User: The surface to cover here is mostly greasy, rich in leucine, but serines, an asparagine and a glutamine are mixed in, and charged aspartate and arginine sit close by. How can a small binder bury the grease without stranding the polar groups? The target is a STAS domain-containing protein from unclassified Streptomyces, and the binder is a 75-residue minibinder.
Target sequence, possibly one domain of the protein: MTYSEAAPVARESGAGRSGARSPSRATASDPAQMMVVEYEHHGVWVVAAHGACDLQSVAGLEEALTTAVWRHPKVVLDASGISFADSSLLNVLIMAHRAGALRLAAPRPQLQRLLGLTGLDAVLYVRATVEEAAVC
Starting binder sequence: PSSYRIRFEPEDESDEEARRILEEFKKKGEKHPVRELFESAKHGTPEGYEVPIGLQDDEVVVRIYRLSEEYLLNN

The two are predicted to dock like this:
């Protein structure tokens, strides 16, 4: 939403305003919406995501990451707020990694285990902190 | 590799095609590591389903969802 070096921009995900995916079909279980905040820090674009990430909630984050890697020379996903993830997120990470310079920061233990089970911890650039991810 | 229980969850139990697809993944999961299930599922299926693979309480959970008509029209 903004491309300045100014304050972070918060963006709701899964709100049903996106194009290709239609999450407005069924919300039988209403998990908390993902919140996506974006900002620039010392030449590195940071996308910070909060909430549970599944097929029904991933669309906003997918759009944010896809756009960010197109527009910026390096993008860090701050995963410290992601409380749950499945392969829906992993697919987005793979595509963003192939499209640009993506770094994954601060995954919680469950996401870390999923990365290990799928072998993606050997493919993606994963670091314990945003600061470490920004400089690799 | 660790031994994991794998649980399969259809979104719509009346969807016979989805159940058949899950049976194929179940057979694969009985013979192959989780990484191979993920590789098979990561681009969806030719029939137009997504098959997310996750972890819940140290159990691998395989779900299936029908892709929307909007997605199919855009591809």
């Amino acid at each position: 939403m903004t491309y300045s070096e100014a304050a972070p921009v918060a963006r709701e995900s899964g709100a049903g305003r996106s194009g290709a995916r239609s999450p407005s079909r069924a919300t039988a279980s209403d998990p908390a919406q993902m919140m996506v905040v974006e900002y620039e820090h010392h030449g590195v674009w940071v996308v910070a995501a909060h909430g549970a990430c599944d097929l029904q909630s991933v669309a906003g984050l997918e759009e944010a990451l896809t756009t960010a890697v197109w527009r910026h020379p390096k993008v860090v996903l701050d995963a410290s707020g992601i409380s749950f993830a499945d392969s829906s997120l992993l697919n987005v990470l793979i595509m963003a990694h192939r499209a640009g310079a993506l770094r994954l920061a601060a995954p919680r233990p469950q996401l870390q285990r999923l990365l290990g089970l799928t072998g993606l911890d050997a493919v993606l650039y994963v670091r314990a902190t945003v600061e470490e991810a920004a400089v690799c | 590799p660790s031994s994991y229980r794998i649980r399969f969850e259809p979104e719509d139990e009346s969807d016979e095609e989805a159940r058949r697809i899950l049976e194929e993944f179940k057979k694969k999961g009985e013979k192959h590591p989780v990484r191979e299930l993920f590789e098979s599922a990561k681009h969806g299926t030719p029939e137009g389903y997504e098959v997310p693979i996750g972890l819940q309480d140290d159990e691998v959970v395989v779900r299936i969802y029908r892709l929307s008509e909007e997605y199919l029209l855009n591809n």

Reply: Every structure here, and every shift in binding, comes from computation; no measurement has confirmed any of it. The starting model relies mainly on two binder segments. In helix 2, Phe38 lies against target Ser87, Leu90, Ile94, Thr118 and Leu120. In strand 2, the backbone of Ile53 hydrogen-bonds with target Ser87, and binder Leu55 packs against target Arg113 and Leu117. Just beyond, binder Asp58 forms a salt bridge with Arg113. Both chains have a Leu55, so its owner is always named.

User: Start in the middle of helix 2, with F38Y. What does adding a hydroxyl to that ring do?

Reply: With F38Y, predicted binding is stronger, and the variant becomes the running best. Tyr38 still covers target Ser87, Leu90, Thr118 and Leu120. It gives up the contact with Ile94 but gains a hydrogen bond to Asn91. The likely benefit is that tyrosine stays aromatic while offering a polar group to a polar neighbor.

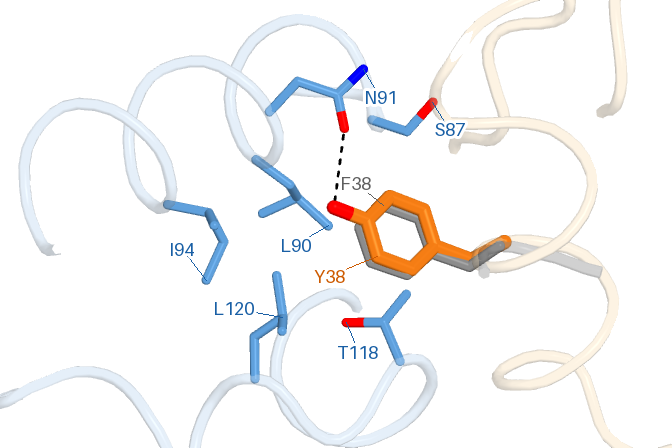
Close-up of F38Y with target Ser87, Leu90, Asn91 and Thr118; the old side chain is gray, the new one orange and the target's residues blue. Only one of the repeated predictions is pictured each time, with dashes for its possible hydrogen bonds; a bond that most other predictions lack is treated as absent in the text.

User: Next is strand 2, where E50A trims a charged side chain to a methyl group. How does that fare?

Reply: E50A brings a large predicted loss, so Glu50 stays. In the running best, Glu50 packs against target Leu55. The alanine variant has no reliably modelled placement, so its contacts can't be read. One plausible reason is that alanine is too short to cover that leucine.

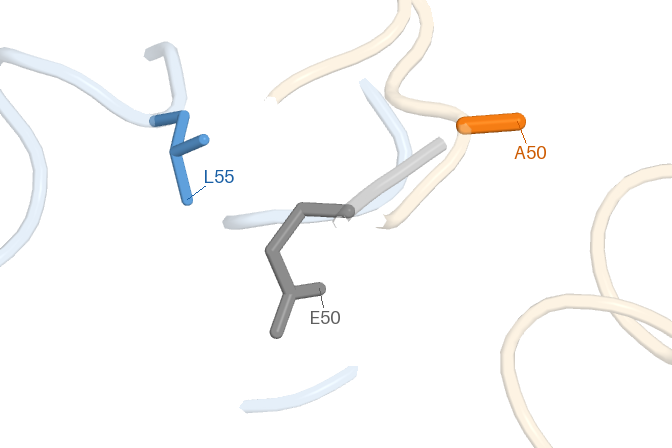
Close-up of E50A beside target Leu55.

User: What about K28L in helix 1, which swaps a charge for a greasy side chain?

Reply: Predicted binding is unchanged with K28L, and the running best keeps Lys28. Neither side chain has a lasting contact with the target. The binder's placement shifts a little, but a position this remote probably has little direct influence.

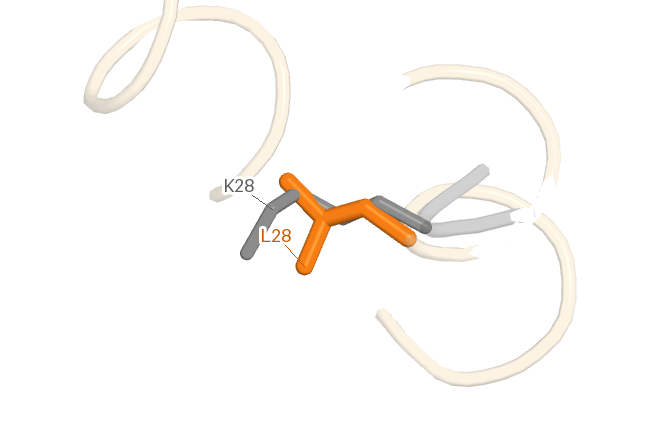
Close-up of K28L, with no target residue near enough to be drawn.

User: Back to position 38 in helix 2. Y38I keeps a greasy side chain but removes the ring. Does it matter?

Reply: It does: Y38I gives weaker predicted binding, and Tyr38 is retained. Isoleucine keeps only the contact with target Thr118, losing Ser87, Leu90, Leu120 and the hydrogen bond to Asn91. Nearby, Val34 and Arg35 lose their contacts with Leu117 and Thr118 as the binder moves. New contacts elsewhere, including Pro52 against Asp86, don't make up for this. Isoleucine is probably too small, and it has no polar group for Asn91.

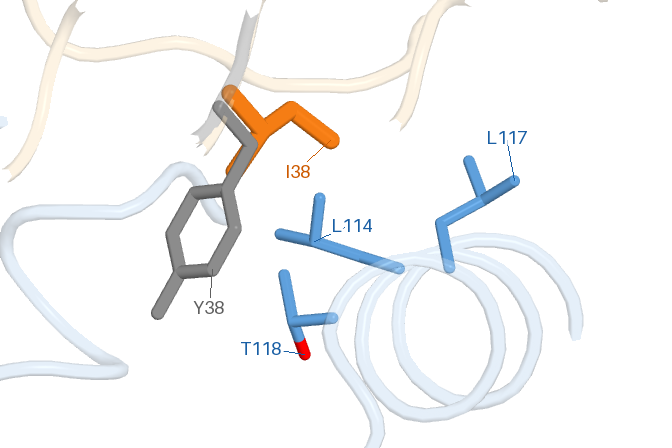
Close-up of Y38I with target Leu114, Leu117 and Thr118.

User: Now three mutations together: R35G and K42R in helix 2, and V60E in strand 3. Where does that variant land?

Reply: R35G, K42R and V60E together produce a much weaker predicted binder, and none is carried forward. Before the change, Arg35 packs on target Thr118 and its backbone bonds with that of Leu117. The backbone of Lys42 hydrogen-bonds to Asn91, and Val60 only grazes Leu117. The new model is too uncertain to show which contacts survive. Losing the Arg35 side chain may contribute, but the three effects can't be separated.

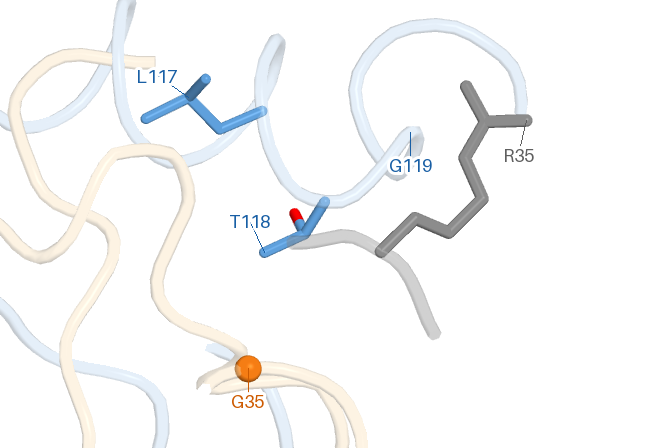
Close-up of R35G with target Leu117, Thr118 and Gly119.

User: Another trio: Y38F in helix 2, with I53L and L55P in strand 2. What is the prediction?

Reply: For Y38F, I53L and L55P combined, there is a large predicted loss, and the running best stands. It has Tyr38 bonded to Asn91, Ile53 paired through its backbone with Ser87, and binder Leu55 packed on target Gln110, Arg113, Leu114 and Leu117. No dependable placement emerges for the variant. Proline is a natural suspect because it fits poorly within a strand, though nothing here isolates it. Phenylalanine alone is a less likely culprit, since the starting design carries it and still has a readable interface.

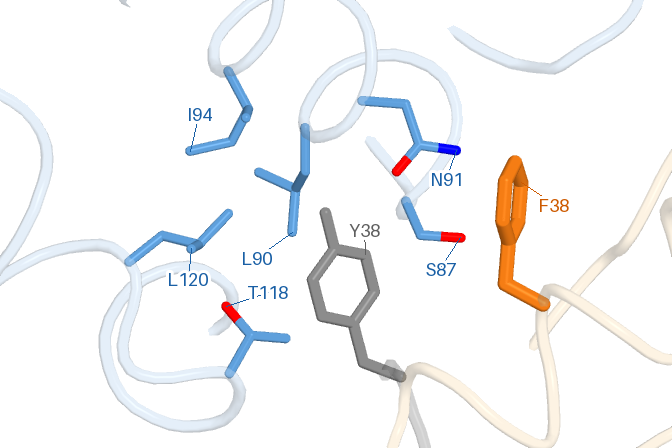
Close-up of Y38F with target Ser87, Leu90, Asn91, Ile94, Thr118 and Leu120.

User: How about R35L in helix 2, E50I in strand 2 and Y65M in strand 3, all replaced by greasy side chains?

Reply: Predicted binding is sharply reduced by R35L, E50I and Y65M as a set, so all three are dropped. The originals touch the target at two places: Arg35 at Thr118 and Leu117, and both Glu50 and Tyr65 at target Leu55. With no trustworthy model of the new interface, the damage can't be assigned to one mutation. The result does suggest that extra greasiness alone is not enough here.

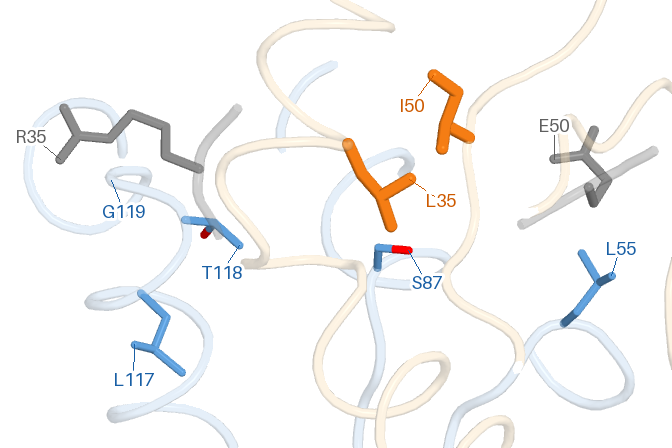
Close-up of R35L and E50I with target Leu55, Leu117 and Thr118.

User: Position 38 again, this time alone: Y38R puts a long, charged side chain there. What happens?

Reply: Y38R causes a large predicted loss, and tyrosine remains in the running best. Tyr38 rests on target Leu90 and Leu120 as well as Ser87 and Thr118, and bonds to Asn91. The arginine variant gives no settled picture of its contacts. A positive charge is probably costly to bury against those leucines.

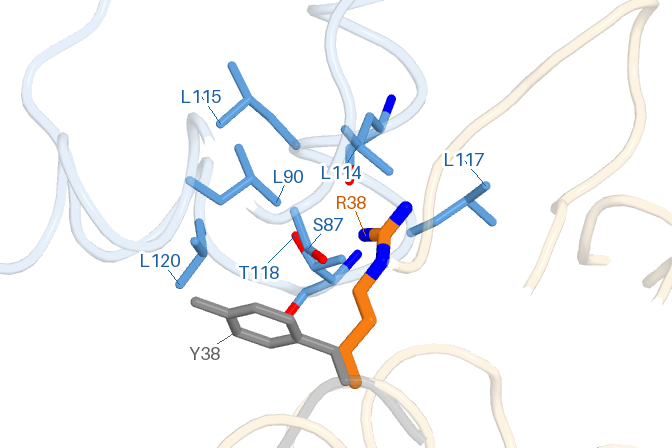
Close-up of Y38R with target Ser87, Leu90, Leu117, Thr118 and Leu120.

User: Consider three tyrosines at once: Y4F in an early loop, Y38F in helix 2 and Y65G in strand 3. What then?

Reply: Together, Y4F, Y38F and Y65G leave predicted binding far weaker, and the tyrosines stay. Tyr4 packs on target Leu117, Tyr65 on target Leu55, and Tyr38 on the central patch. The variant's interface can't be modelled with confidence. Y65G removes a whole side chain, which may hurt most, but the grouping leaves that unproven.

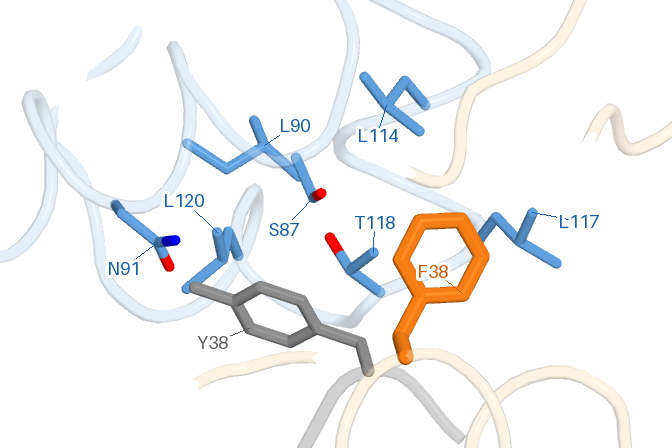
Close-up of Y38F with target Ser87, Leu90, Asn91, Thr118 and Leu120.

User: In strand 2, take E50Y, I53L and G54E together. Does the larger, more polar surface help?

Reply: No, E50Y, I53L and G54E together give weaker predicted binding, and the running best is unchanged. Tyr50 still packs on target Leu55 and its side chain bonds to the backbone of Ser88. Leu53 keeps the backbone bonds to Ser87. Glu54 reaches Phe84 and Asp86, while Tyr65 loses target Leu55. Placing Glu54 near Asp86 sets two negative charges close together, a possible cost, though the mutations aren't separated.

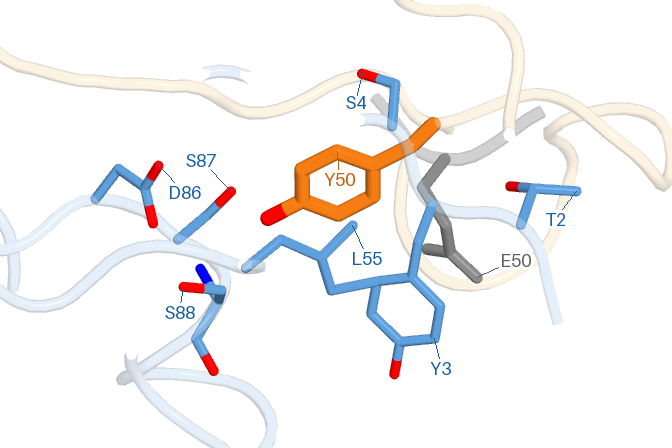
Close-up of E50Y with target Leu55, Asp86, Ser87 and Ser88.

User: And E50Y by itself, at the same strand 2 position?

Reply: E50Y alone carries a large predicted loss, so glutamate stays. That is puzzling on contacts alone. Tyr50 packs on target Leu55 and Ser88, and hydrogen-bonds to both the backbone and side chain of Ser88, while Pro52 gains Asp86. The listed contacts don't explain the drop; the binder's shift to fit a bulkier side chain may be part of it.

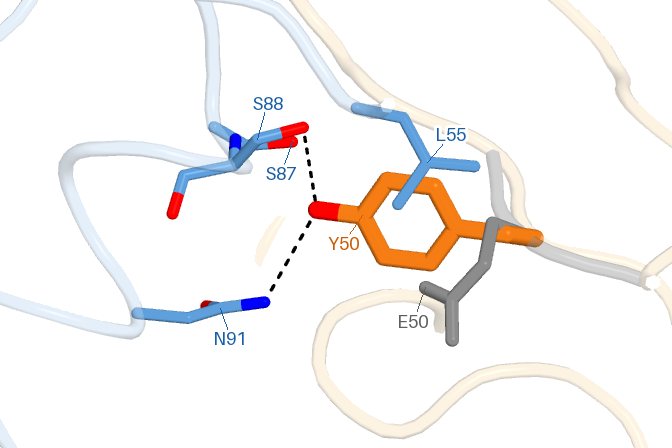
Close-up of E50Y with target Leu55, Ser87, Ser88 and Asn91.

User: Two residues along the strand, P52V replaces a proline with a branched side chain. What does the model say?

Reply: P52V gives a predicted gain and joins F38Y in the running best. Pro52 makes only marginal contact with target Leu55, Asp86, Ser87 and Ser88, whereas Val52 packs on Asp86. The contact change is modest. Valine is generally at home in a strand and proline is not, which may be the larger benefit.

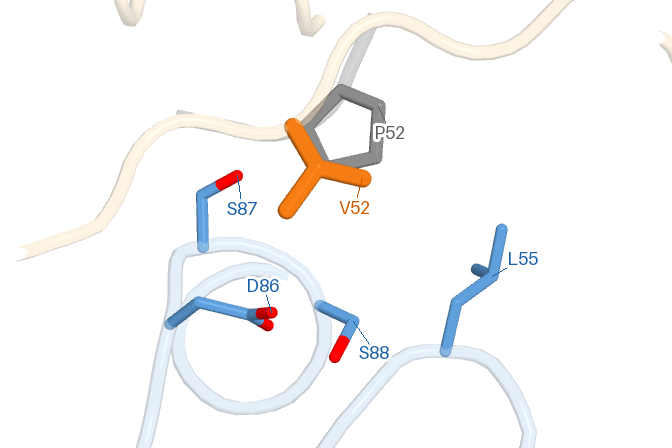
Close-up of P52V with target Leu55, Asp86, Ser87 and Ser88.

User: In helix 2, V34W enlarges a greasy side chain. Is more surface better there?

Reply: Not by this prediction: V34W makes binding much weaker, and Val34 is kept. Both side chains pack on target Leu117, and Tyr38 even gains Ile94. However, the backbone bond between Arg35 and Leu117 disappears. Tryptophan's bulk may push the helix out of place, though one lost bond hardly accounts for so large a drop.

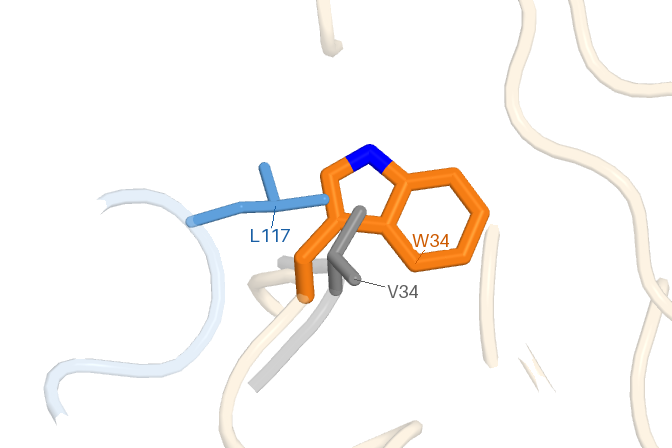
Close-up of V34W with target Leu117.

User: Here is another group: E50T in strand 2, with L72A and N74D in helix 3. What is the outcome?

Reply: With E50T, L72A and N74D, predicted binding is unchanged, and the running best keeps its original residues. Thr50 only grazes target Leu55, a weaker contact than Glu50 makes. Leu72 has no lasting target contact before or after, and Asn74 loses just a faint touch on Arg21. The helix 3 positions probably matter little, but the grouping could hide opposing effects.

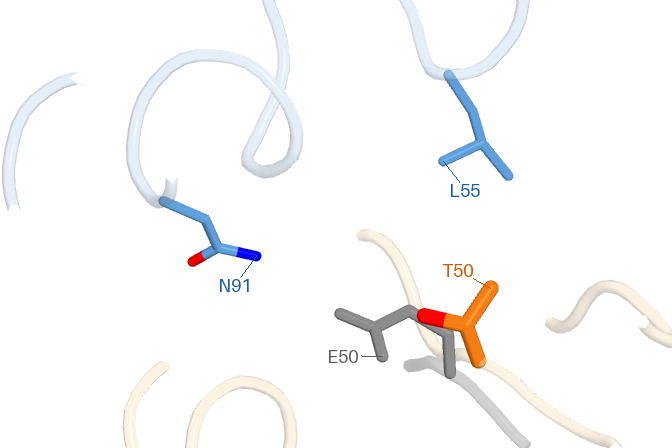
Close-up of E50T with target Leu55 and Asn91.

User: Also in helix 3, E69P introduces a proline. Does binding suffer?

Reply: E69P leaves predicted binding about where it was, and Glu69 remains. Neither residue steadily touches the target, though Val52 gains a contact with target Leu55. Distance from the interface probably explains the neutral result. Proline can still disrupt a helix, so this is no assurance about folding.

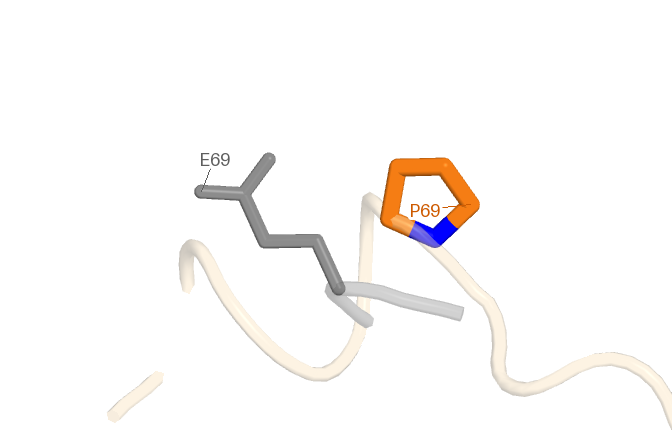
Close-up of E69P, with no target residue near enough to be drawn.

User: Now S2P in the first loop, P10A in strand 1 and D57G in the loop after strand 2. How does this trio compare?

Reply: S2P, P10A and D57G together improve predicted binding, and all three enter the running best alongside F38Y and P52V. Positions 2 and 10 have no lasting target contact before or after. Gly57 comes lightly against Gln110 and Arg113, and binder Leu55 gains packing on Gln110 as the placement shifts. Glycine's small size may allow a closer approach, but the gain belongs to the group.

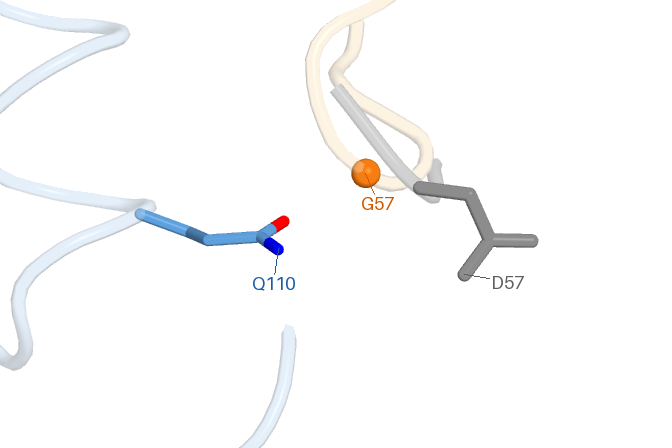
Close-up of D57G with target Gln110.

User: Finally for this region, what of Y38I in helix 2, E50K in strand 2 and G57Y in the following loop?

Reply: Y38I, E50K and G57Y as a set bring a large predicted loss, and none is adopted. They replace Tyr38 on its central patch, Glu50 on target Leu55, and Gly57 beside Gln110 and Arg113. The resulting interface is too poorly defined to read. Y38I is unfavorable alone, so it probably contributes here, but the shares of the other two are unknown.

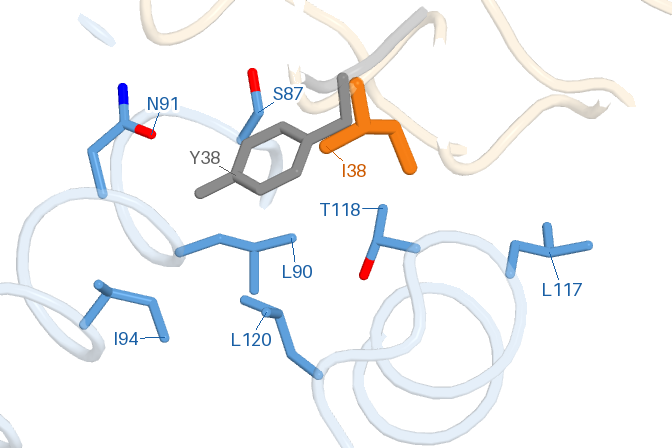
Close-up of Y38I with target Ser87, Leu90, Asn91, Ile94, Thr118 and Leu120.

User: Which sequence is the overall best?

Reply: It is the running best carrying F38Y, P52V, S2P, P10A and D57G. Its predicted binding is much stronger than the starting design's.
Overall best binder sequence: PPSYRIRFEAEDESDEEARRILEEFKKKGEKHPVRELYESAKHGTPEGYEVVIGLQGDEVVVRIYRLSEEYLLNN

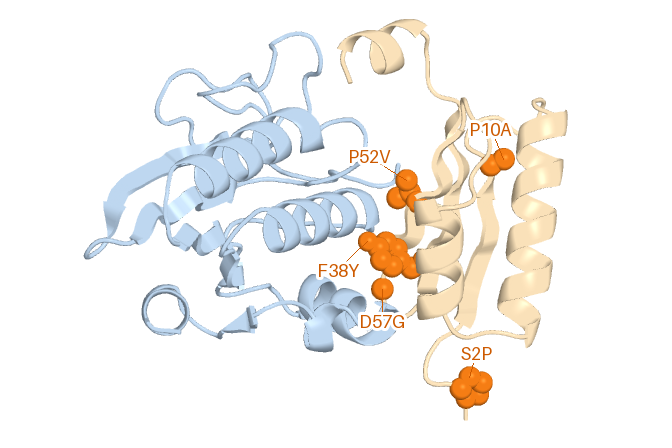
The whole final complex, with the target pale blue, the binder pale orange and the side chains that differ from the start shown as orange spheres.

User: So what does this target want from a binder?

Reply: The predictions favor an aromatic side chain with a polar tip at position 38, where tyrosine covers target Leu90 and Leu120 and bonds to Asn91. Isoleucine and arginine both do worse there alone. Beside it, they favor a compact valine at 34 against Leu117, not tryptophan. Arg35 looks worth keeping for Leu117 and Thr118, although it is only replaced in groups.

In strand 2, glutamate is the safer choice at 50: alanine and tyrosine are each much worse alone, while threonine is tolerated within a neutral group. Valine suits 52. Ile53 supplies backbone bonds to Ser87, which leucine can also make, and a greasy Leu55 packs near Gln110 and Arg113. Proline at 55 is best avoided, though it is tested only in company. Glycine at 57 belongs to a favorable group, and Asp58 offers a negative charge to Arg113. Tyr4 and Tyr65 cover target leucines, but their individual worth is untested.

The broad lesson is to match shape and polarity together. Added bulk, or even added hydrogen bonds, can accompany weaker predicted binding, and mutations far from the interface, such as K28L and E69P, may change little.